# Mutations in a minibinder against a Tylenchina rapsyn-domain protein

The target is a rapsyn myristoylation/linker region N-terminal domain-containing protein from Tylenchina, possibly represented here by a single domain.

Target sequence: MGIAVLERRSMGQSIAKHQMQSGVKLYHQKQSQQAISRWRSALRKLSNPEDRFITLGYMAQAYCDAGDYELMLHYSLQQMELANARQDEYMKSEAFLNLAKAYERLADFSKAVGYGRASLQHPSMDARTPGYAQLAIALAKMGCSQFQGSLEAFELAMHVVNDTGDKLLELQICVGLGALFTLLR

Starting binder sequence: PSVVENFYYILYSGPPYVGEEKALDYAERLVDAFEKLSEEQKSEVMSQEEVEELKKEIEKYKAQ

Predicted complex (target, then binder):
Amino acid sequence: MGIAVLERRSMGQSIAKHQMQSGVKLYHQKQSQQAISRWRSALRKLSNPEDRFITLGYMAQAYCDAGDYELMLHYSLQQMELANARQDEYMKSEAFLNLAKAYERLADFSKAVGYGRASLQHPSMDARTPGYAQLAIALAKMGCSQFQGSLEAFELAMHVVNDTGDKLLELQICVGLGALFTLLR
Amino acid sequence: PSVVENFYYILYSGPPYVGEEKALDYAERLVDAFEKLSEEQKSEVMSQEEVEELKKEIEKYKAQ
């Protein structure tokens, strides 16, 4: 491998990472379709597994926002494939969480619970991740009428709120509890 | 049912008195958490209109 080839590879990776970061900016500006286009281009060139994993996660989230839960699942499965290929415990925790979220939205509540539990069995870099896994389990159990199990999972998610101060998680739990208690009447 | 409808039902026609106490707490925590979110996060979860409606129902409930 000559110096010129290595320099072209380095420039290509720098361009691909810039495309990834540009997509994140577009996403936060509510330009999700443009963001997805940039991320798709970046994924064709990115070789760094961490950058690829992050990009796949953003694509899954953007499709979730759009209500395209089948595409959300598609990119979550690619995250899992990468996590398995790398034998990376932290990637597994995040990929399992995204699978749980996707399957819950697709009303496969059995798989959603299973993947939520799988996420909890792996360490996470983000202390908030177990809270979102419990939230996914709570929503899935509510969806299949396991109301006591749902309540227990919401309570476990609330412990993560107490530990992290995550207001987004707290709001989602409270919304969910409103729905749960309405069903219990 | 909407978030507001769920809490309305819990506050006015839900479980016994103890459940009423929990419902008010969760509704107030929901509003507080929303107001502490970034503007980006707010757009992901609920409209401002829904939150203002819930706040009105909370105040109405507390005033009786």
């Amino acid at each position: 491998m000559g110096i010129a080839v290595l320099e072209r590879r380095s420039m290509g990776q720098s361009i691909a990472k810039h495309q990834m970061q540009s997509g994140v900016k577009l996403y936060h500006q509510k330009q999700s379709q443009q963001a997805i286009s940039r991320w798709r281009s970046a994924l064709r060139k990115l070789s760094n597994p961490e950058d690829r994993f992050i990009t796949l996660g953003y694509m899954a989230q953007a499709y979730c926002d759009a209500g395209d839960y089948e595409l959300m699942l598609h990119y979550s499965l690619q995250q899992m494939e990468l996590a398995n290929a790398r034998q990376d415990e932290y990637m597994k925790s995040e990929a399992f969480l995204n699978l749980a979220k996707a399957y819950e939205r697709l009303a496969d509540f059995s798989k959603a619970v299973g993947y939520g539990r799988a996420s909890l069995q792996h360490p996470s870099m983000d202390a908030r991740t177990p809270g979102y896994a419990q939230l996914a389990i709570a929503l899935a159990k509510m969806g299949c009428s396991q109301f006591q199990g749902s309540l227990e999972a919401f309570e476990l998610a609330m412990h993560v709120v107490n530990d992290t101060g995550d207001k987004l998680l707290e709001l989602q739990i409270c919304v969910g509890l409103g729905a749960l208690f309405t069903l219990l009447r | 049912p909407s978030v507001v409808e769920n809490f309305y039902y819990i506050l006015y026609s839900g479980p016994p008195y103890v459940g009423e106490e929990k419902a008010l707490d969760y509704a107030e925590r929901l509003v507080d958490a929303f107001e502490k979110l970034s503007e980006e996060q707010k757009s992901e979860v609920m409209s401002q209109e829904e939150v203002e409606e819930l706040k009105k129902e909370i105040e109405k409930y507390k005033a009786q």

All structures and binding outcomes described here are computed predictions, and none has been measured.

1. The starting binder serves as the reference until a variant improves on it. The first mutation is F34Y, in the binder's second helix, where F34 rests against target L171. The change is predicted to be harmless but brings no gain, so the reference is unchanged. Tyrosine keeps the contact with L171, which suggests that the shared aromatic ring does the work and the added hydroxyl matters little.

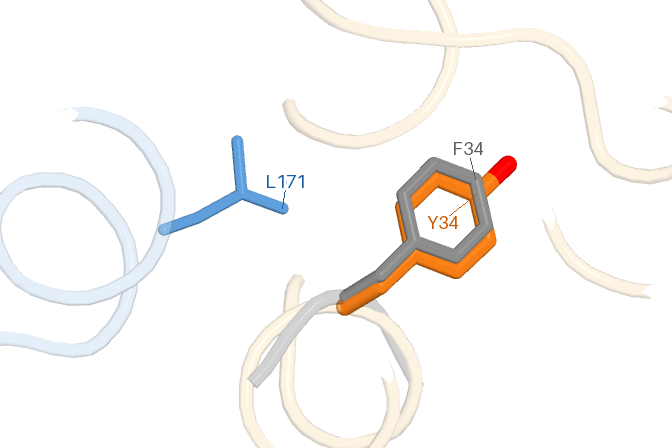
F34Y beside target L171, with the old side chain in gray, the new one in orange and target residues in blue. Only one of the repeated predictions is pictured each time, with dashes for its possible hydrogen bonds; the description keeps to bonds found in a majority of the models.

2. N6K+S13N alters the binder's first helix. N6 lies against target G178 and T182 and hydrogen-bonds to the latter, while S13 hydrogen-bonds to target R185. The modelled interface deteriorates sharply. K6 lies over G178 and A179 without those bonds, N13 only grazes R185, and the binder's third helix loses its links to target H28 and K30. A long, charged lysine may suit this uncharged surface poorly, but the two mutations cannot be judged separately.

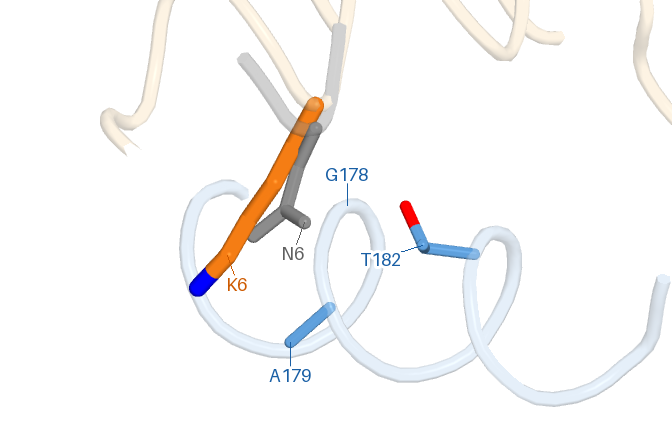
N6K with target G178, A179 and T182.

3. In R29S+E40A, the first mutation replaces a second-helix arginine that leans on target M158 and forms a salt bridge with target E170. The second replaces a third-helix glutamate hydrogen-bonded to target H28. The pair is predicted to be very harmful. Neither new residue holds a steady contact, and the binder adopts a different pose. The short side chains probably cannot reach the former partners, although this variant does not show which loss matters more.

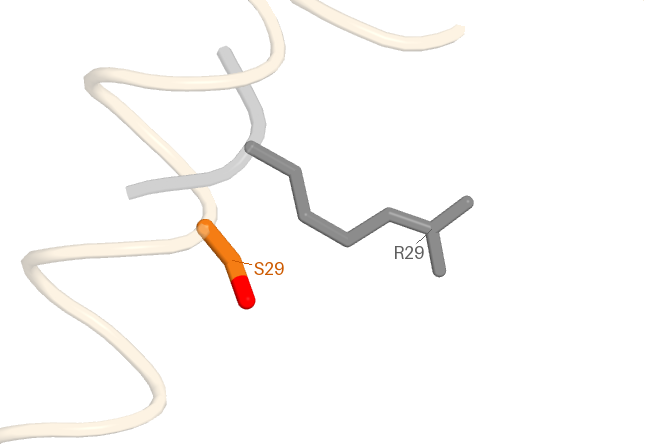
R29S, with the old binder laid onto the new pose and no target residue near enough to draw.

4. F7L+I10A changes two hydrophobic residues in the first helix. Both F7 and I10 cover target G178, and I10 also meets target F181. Predicted binding falls steeply. L7 has no lasting contact and A10 only brushes G178 and F181; a new salt bridge between binder D32 and target K167 does not compensate. Because glycine has no side chain, the binder probably has to supply the bulk that fills the space over G178, and this pair supplies less.

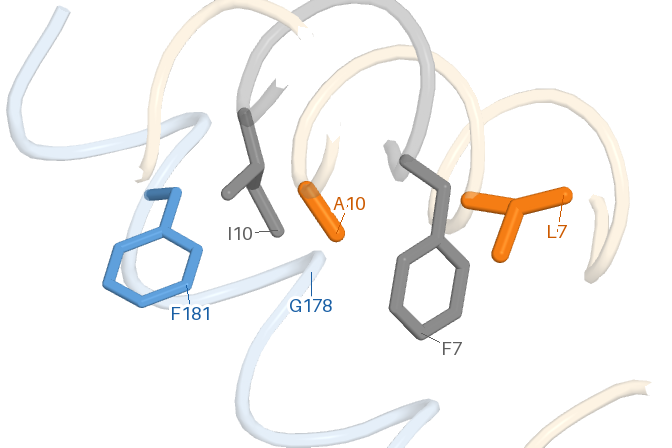
F7L+I10A near target G178 and F181, with the old binder laid onto the new pose.

5. Binder A33, in the second helix, sits against target K167, E170 and L171. Replacing it in A33F is predicted to be harmful. The phenylalanine touches K167 and L171 but not E170, and the pose shifts, separating binder V3 from target V175 and rearranging other first-helix contacts. The likely explanation is that the helices approach closely here, so a ring fits only if the binder moves.

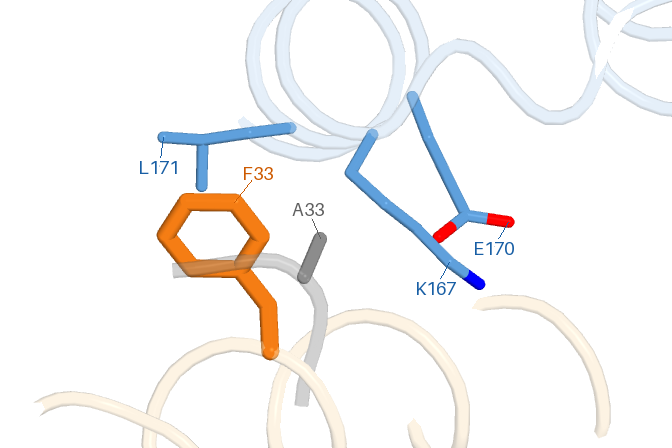
A33F with target K167, E170 and L171.

6. Q41R+E44G concerns the third helix, where binder Q41 just reaches target L168 and E44 lightly touches target Y27 and K30. The modelled interface deteriorates badly. Neither replacement keeps a steady contact, and the distant first helix resettles, with V3 leaving target V175. The loss of such faint contacts hardly explains so large an effect. Glycine may destabilize the helix, or the more positive charge may be unwelcome near the target's lysines.

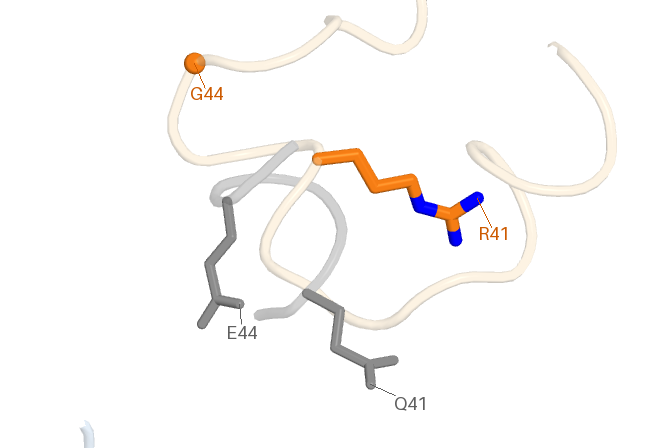
Q41R+E44G, with the old binder laid onto the new pose and no target residue within drawing range.

7. R29N changes only the arginine that contacts target M158 and pairs with target E170. The mutation is predicted to be severely harmful, and the binder can no longer be placed on the target with confidence. Asparagine is polar but has neither the reach nor the charge of arginine, so it probably cannot maintain either interaction. Losing R29 could therefore be enough to account for variant 3.

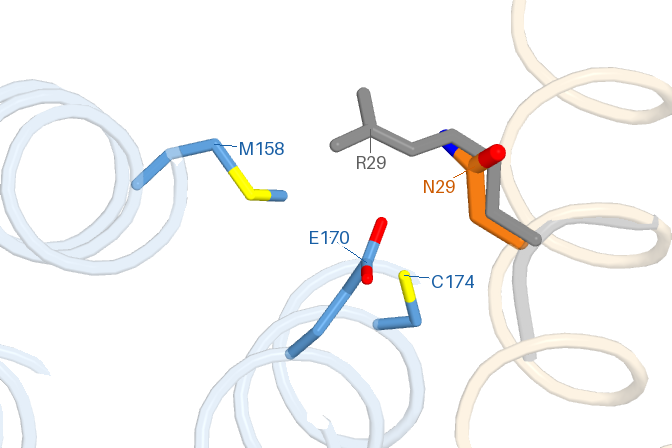
R29N laid onto the earlier design's pose, with target M158, E170 and C174.

8. V3L adds a methylene group near the start of the first helix, where binder V3 touches target V175. The predicted effect is large and harmful. Leucine meets target L171 instead, and contacts change along the helix: binder F7 leaves G178, N6 loses its hydrogen bonds to T182, and Y9, I10 and Y17 find new partners. The longer side chain may not fit the valine's place, though the mixed gains and losses do not fully explain the size of the decline.

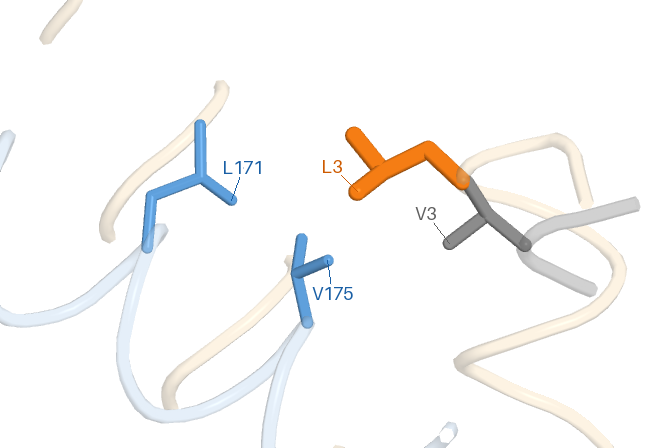
V3L near target L171 and V175, with the old binder laid onto the new pose.

9. K36H lies at the end of the second helix, where binder K36 rests against target K167, bringing like charges together. The modelled interface improves, and this variant becomes the reference. Histidine keeps the contact with K167 and, being mostly neutral, probably relieves the repulsion. The first helix also adjusts: N6 meets target V175 and exchanges its hydrogen bonds to T182 for one to the backbone of A179, while Y9 gains contact with G178 and F7 loses it. The bonds to T182 thus appear dispensable.

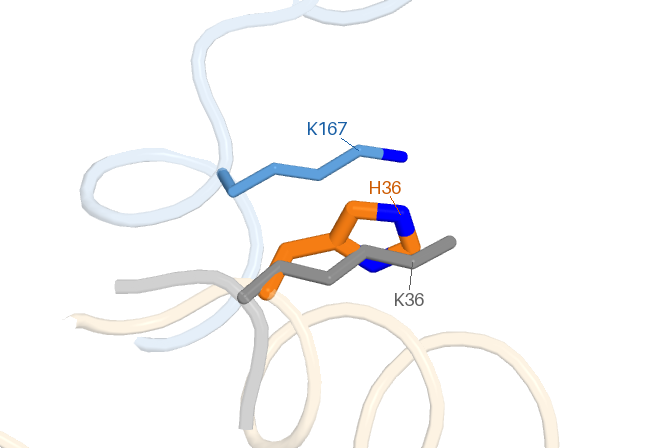
K36H beside target K167.

10. G14F+E44D is made on the new reference, in which first-helix G14 scarcely reaches target F181 and E44 forms a salt bridge with target K30. The combination is predicted to be very harmful. F14 does contact target L177 and F181, and D44 preserves the salt bridge, but binder Y9 parts from G178 and R185, and V18 from L151. The added ring may wedge the first helix away from the target, although a contribution from the shorter acid cannot be excluded.

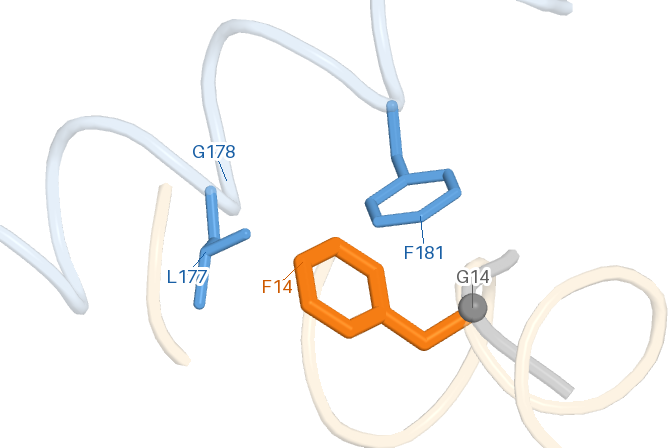
G14F with target L177, G178 and F181.

11. In the reference, binder Y9 spreads across target G178, T182 and R185. With Y9E, the modelled interface deteriorates. Glutamate forms a salt bridge with R185 but gives up G178 and T182. Nearby, binder N6 returns to its earlier bonds with T182, and I10 loses target C174. A charge pair at the edge of the site, probably exposed to water, seems to be worth less than the broad coverage of the tyrosine ring.

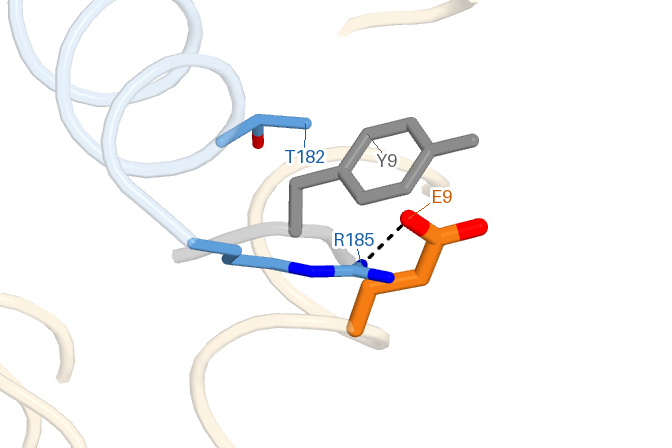
Y9E near target T182 and R185, with the old binder laid onto the new pose.

12. L30I+D32G alters the middle of the second helix. Binder L30 contacts target L171 and C174, while D32 pairs with target K167 but also lies near the like-charged E170. This variant is predicted to be harmful. I30 retains only C174, G32 has no steady contact, and binder A33 also loses L171. Poorer coverage of L171, the missing salt bridge and the flexibility of glycine are all plausible causes, and none is isolated.

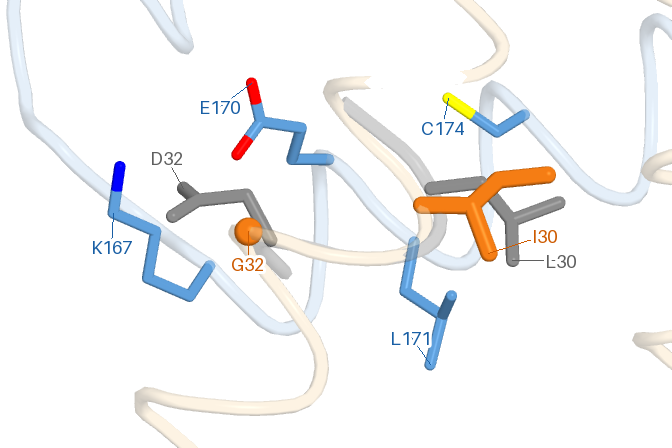
L30I+D32G with target K167, E170, L171 and C174.

13. R29D reverses the charge of an arginine that, in the current reference, lies along target M158, hydrogen-bonds to N162 and forms a salt bridge with E170. Predicted binding drops heavily. Aspartate makes no stable contact, and the binder takes up another pose. Repulsion from E170 may contribute, but neutral asparagine also fares badly here, so the common cause is more likely the loss of a long, positive side chain.

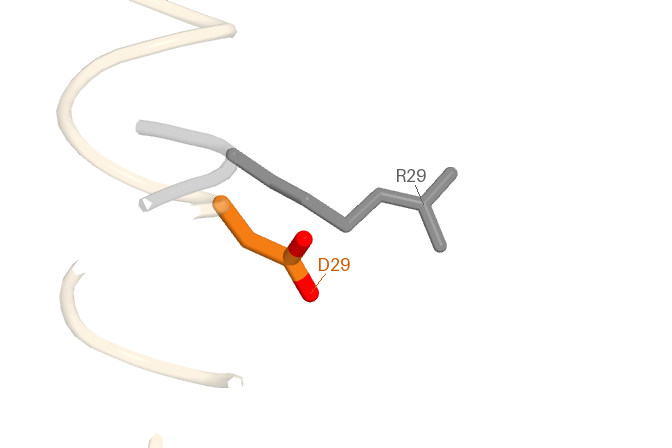
R29D, with the old binder laid onto the new pose and no target residue close enough to show.

14. Y17I+E40D combines mutations at opposite ends of the interface. First-helix Y17 touches target F181 and L184 and hydrogen-bonds to the L184 backbone, while E40 now forms a salt bridge with target K30. The pair is predicted to be helpful, and both mutations pass into the reference. I17 keeps the hydrophobic contacts without the hydrogen bond, and D40 only skims K30. Binder Y26 gains target F181 but loses a hydrogen bond to E155, and Y9 leaves R185. Better nonpolar fit around F181 may outweigh the polar losses, but neither mutation can be credited alone.

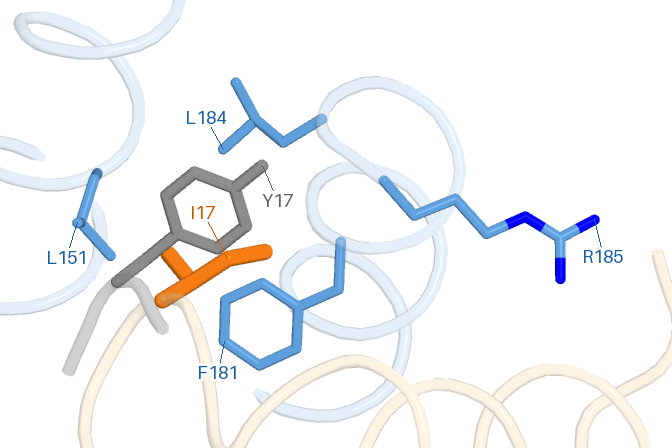
Y17I with target L151, F181, L184 and R185.

15. G14L+R29N replaces the glycine at the margin of target F181 together with the arginine that engages target M158, N162 and E170. The modelled interface deteriorates drastically, and no reliable pose emerges. R29N has the same effect by itself in variant 7 and is probably sufficient here, so little can be learned about leucine at position 14.

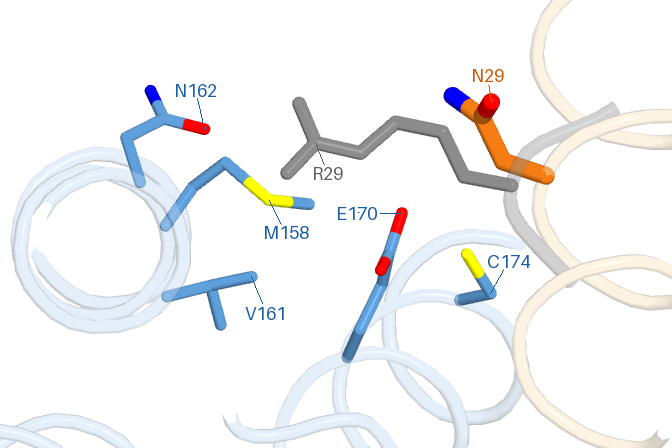
R29N with target M158, V161, N162, E170 and C174.

16. Q41E turns an amide into an acid in the third helix, where binder Q41 makes only glancing contact with target L168. The modelled interface is essentially unchanged, and the reference keeps glutamine. Glutamate touches L168 just as lightly, consistent with a peripheral position at which a negative charge of similar size finds neither a partner nor a conflict.

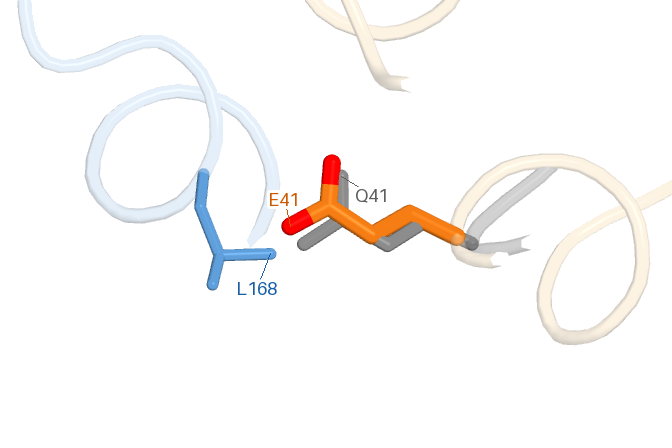
Q41E beside target L168.

17. I17A+A33V shrinks one binder side chain and enlarges another. I17 covers target F181 and L184, and A33 fits against target K167, E170 and L171. Together the mutations are predicted to be strongly harmful. A17 loses L184 and V33 loses K167, while binder V3, L30 and L37 part from target V175, L171 and L168, respectively. Valine may crowd the close approach of the helices, as phenylalanine appears to in variant 5, but the reduced bulk at position 17 could matter as well.

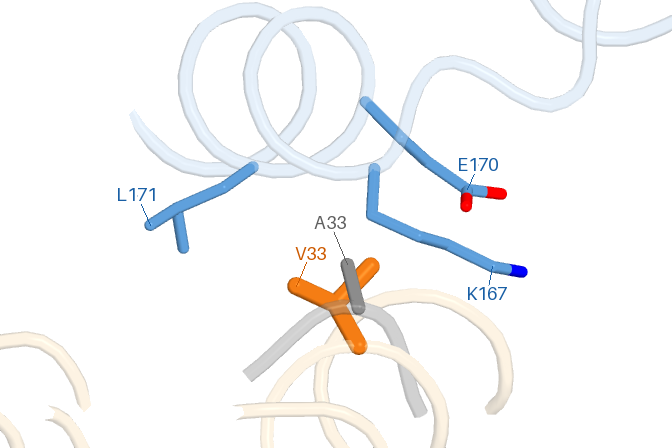
A33V with target K167, E170 and L171.

18. Y26Q replaces a second-helix ring that spans target M158, L177 and F181. The modelled interface deteriorates greatly. Glutamine makes only slight contact with target C174, L177 and F181, and the first helix shifts its contacts, with binder N6 leaving V175 and A179 and Y9 leaving G178. A narrow, polar side chain probably cannot cover this hydrophobic patch as the aromatic ring does.

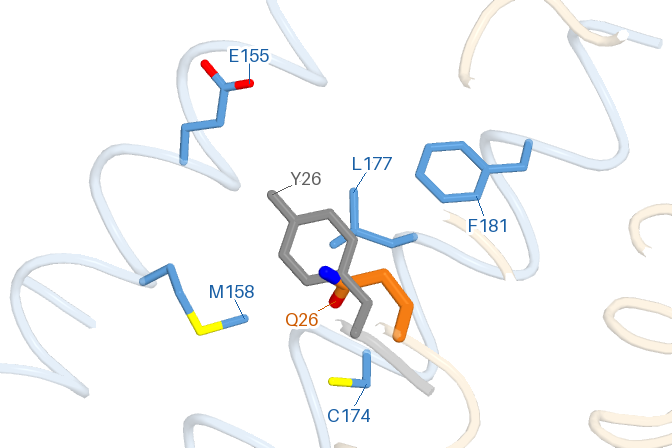
Y26Q with target E155, M158, C174, L177 and F181.

The best design overall is variant 14, which carries Y17I+K36H+E40D. It is predicted to bind far better than the starting binder, and its interface is modelled with confidence.

Final binder sequence: PSVVENFYYILYSGPPIVGEEKALDYAERLVDAFEHLSEDQKSEVMSQEEVEELKKEIEKYKAQ

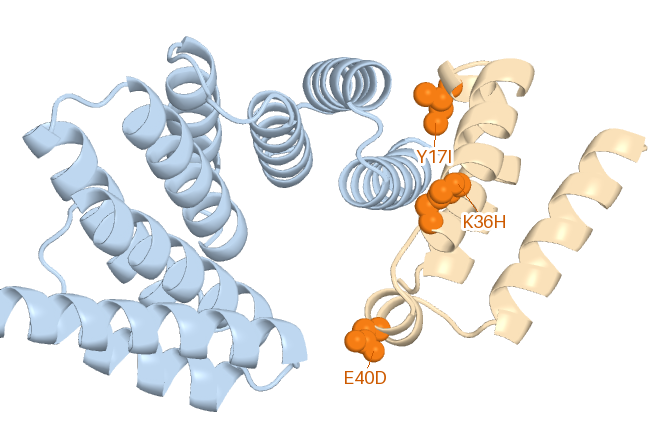
The final complex, with the target in pale blue, the binder in pale orange and the side chains that differ from the start as orange spheres.

The predictions favor a binder that covers the largely hydrophobic helical face running from target L168 to L184. Single mutations support an aromatic ring at binder position 26, over target M158, L177 and F181, a tyrosine at position 9, over G178 and T182, and a compact valine at position 3, against V175. Evidence from paired mutations is less direct, but favors keeping I10 over target C174 and G178, I17 against F181 and L184, and L30 against L171 and C174. Position 33 appears to need a side chain as small as alanine.

Among polar interactions, the clearest predicted requirement is the long, positive arginine at binder position 29, which reaches target M158, N162 and E170. Beside target K167, histidine is favored over lysine at position 36. The final model also pairs binder K22, D32 and E44 with target E155, K167 and K30, respectively, though these salt bridges are not tested in isolation. Tyrosine at position 34 and glutamate at position 41 are tolerated without benefit.

The predictions argue against shortening R29, placing a positive charge next to target K167, exchanging the rings at binder positions 9 and 26 for glutamate and glutamine, and adding bulk at positions 3, 33 and possibly 14. In these models, a new contact or salt bridge is a poor bargain when it disturbs the fit of the neighboring residues.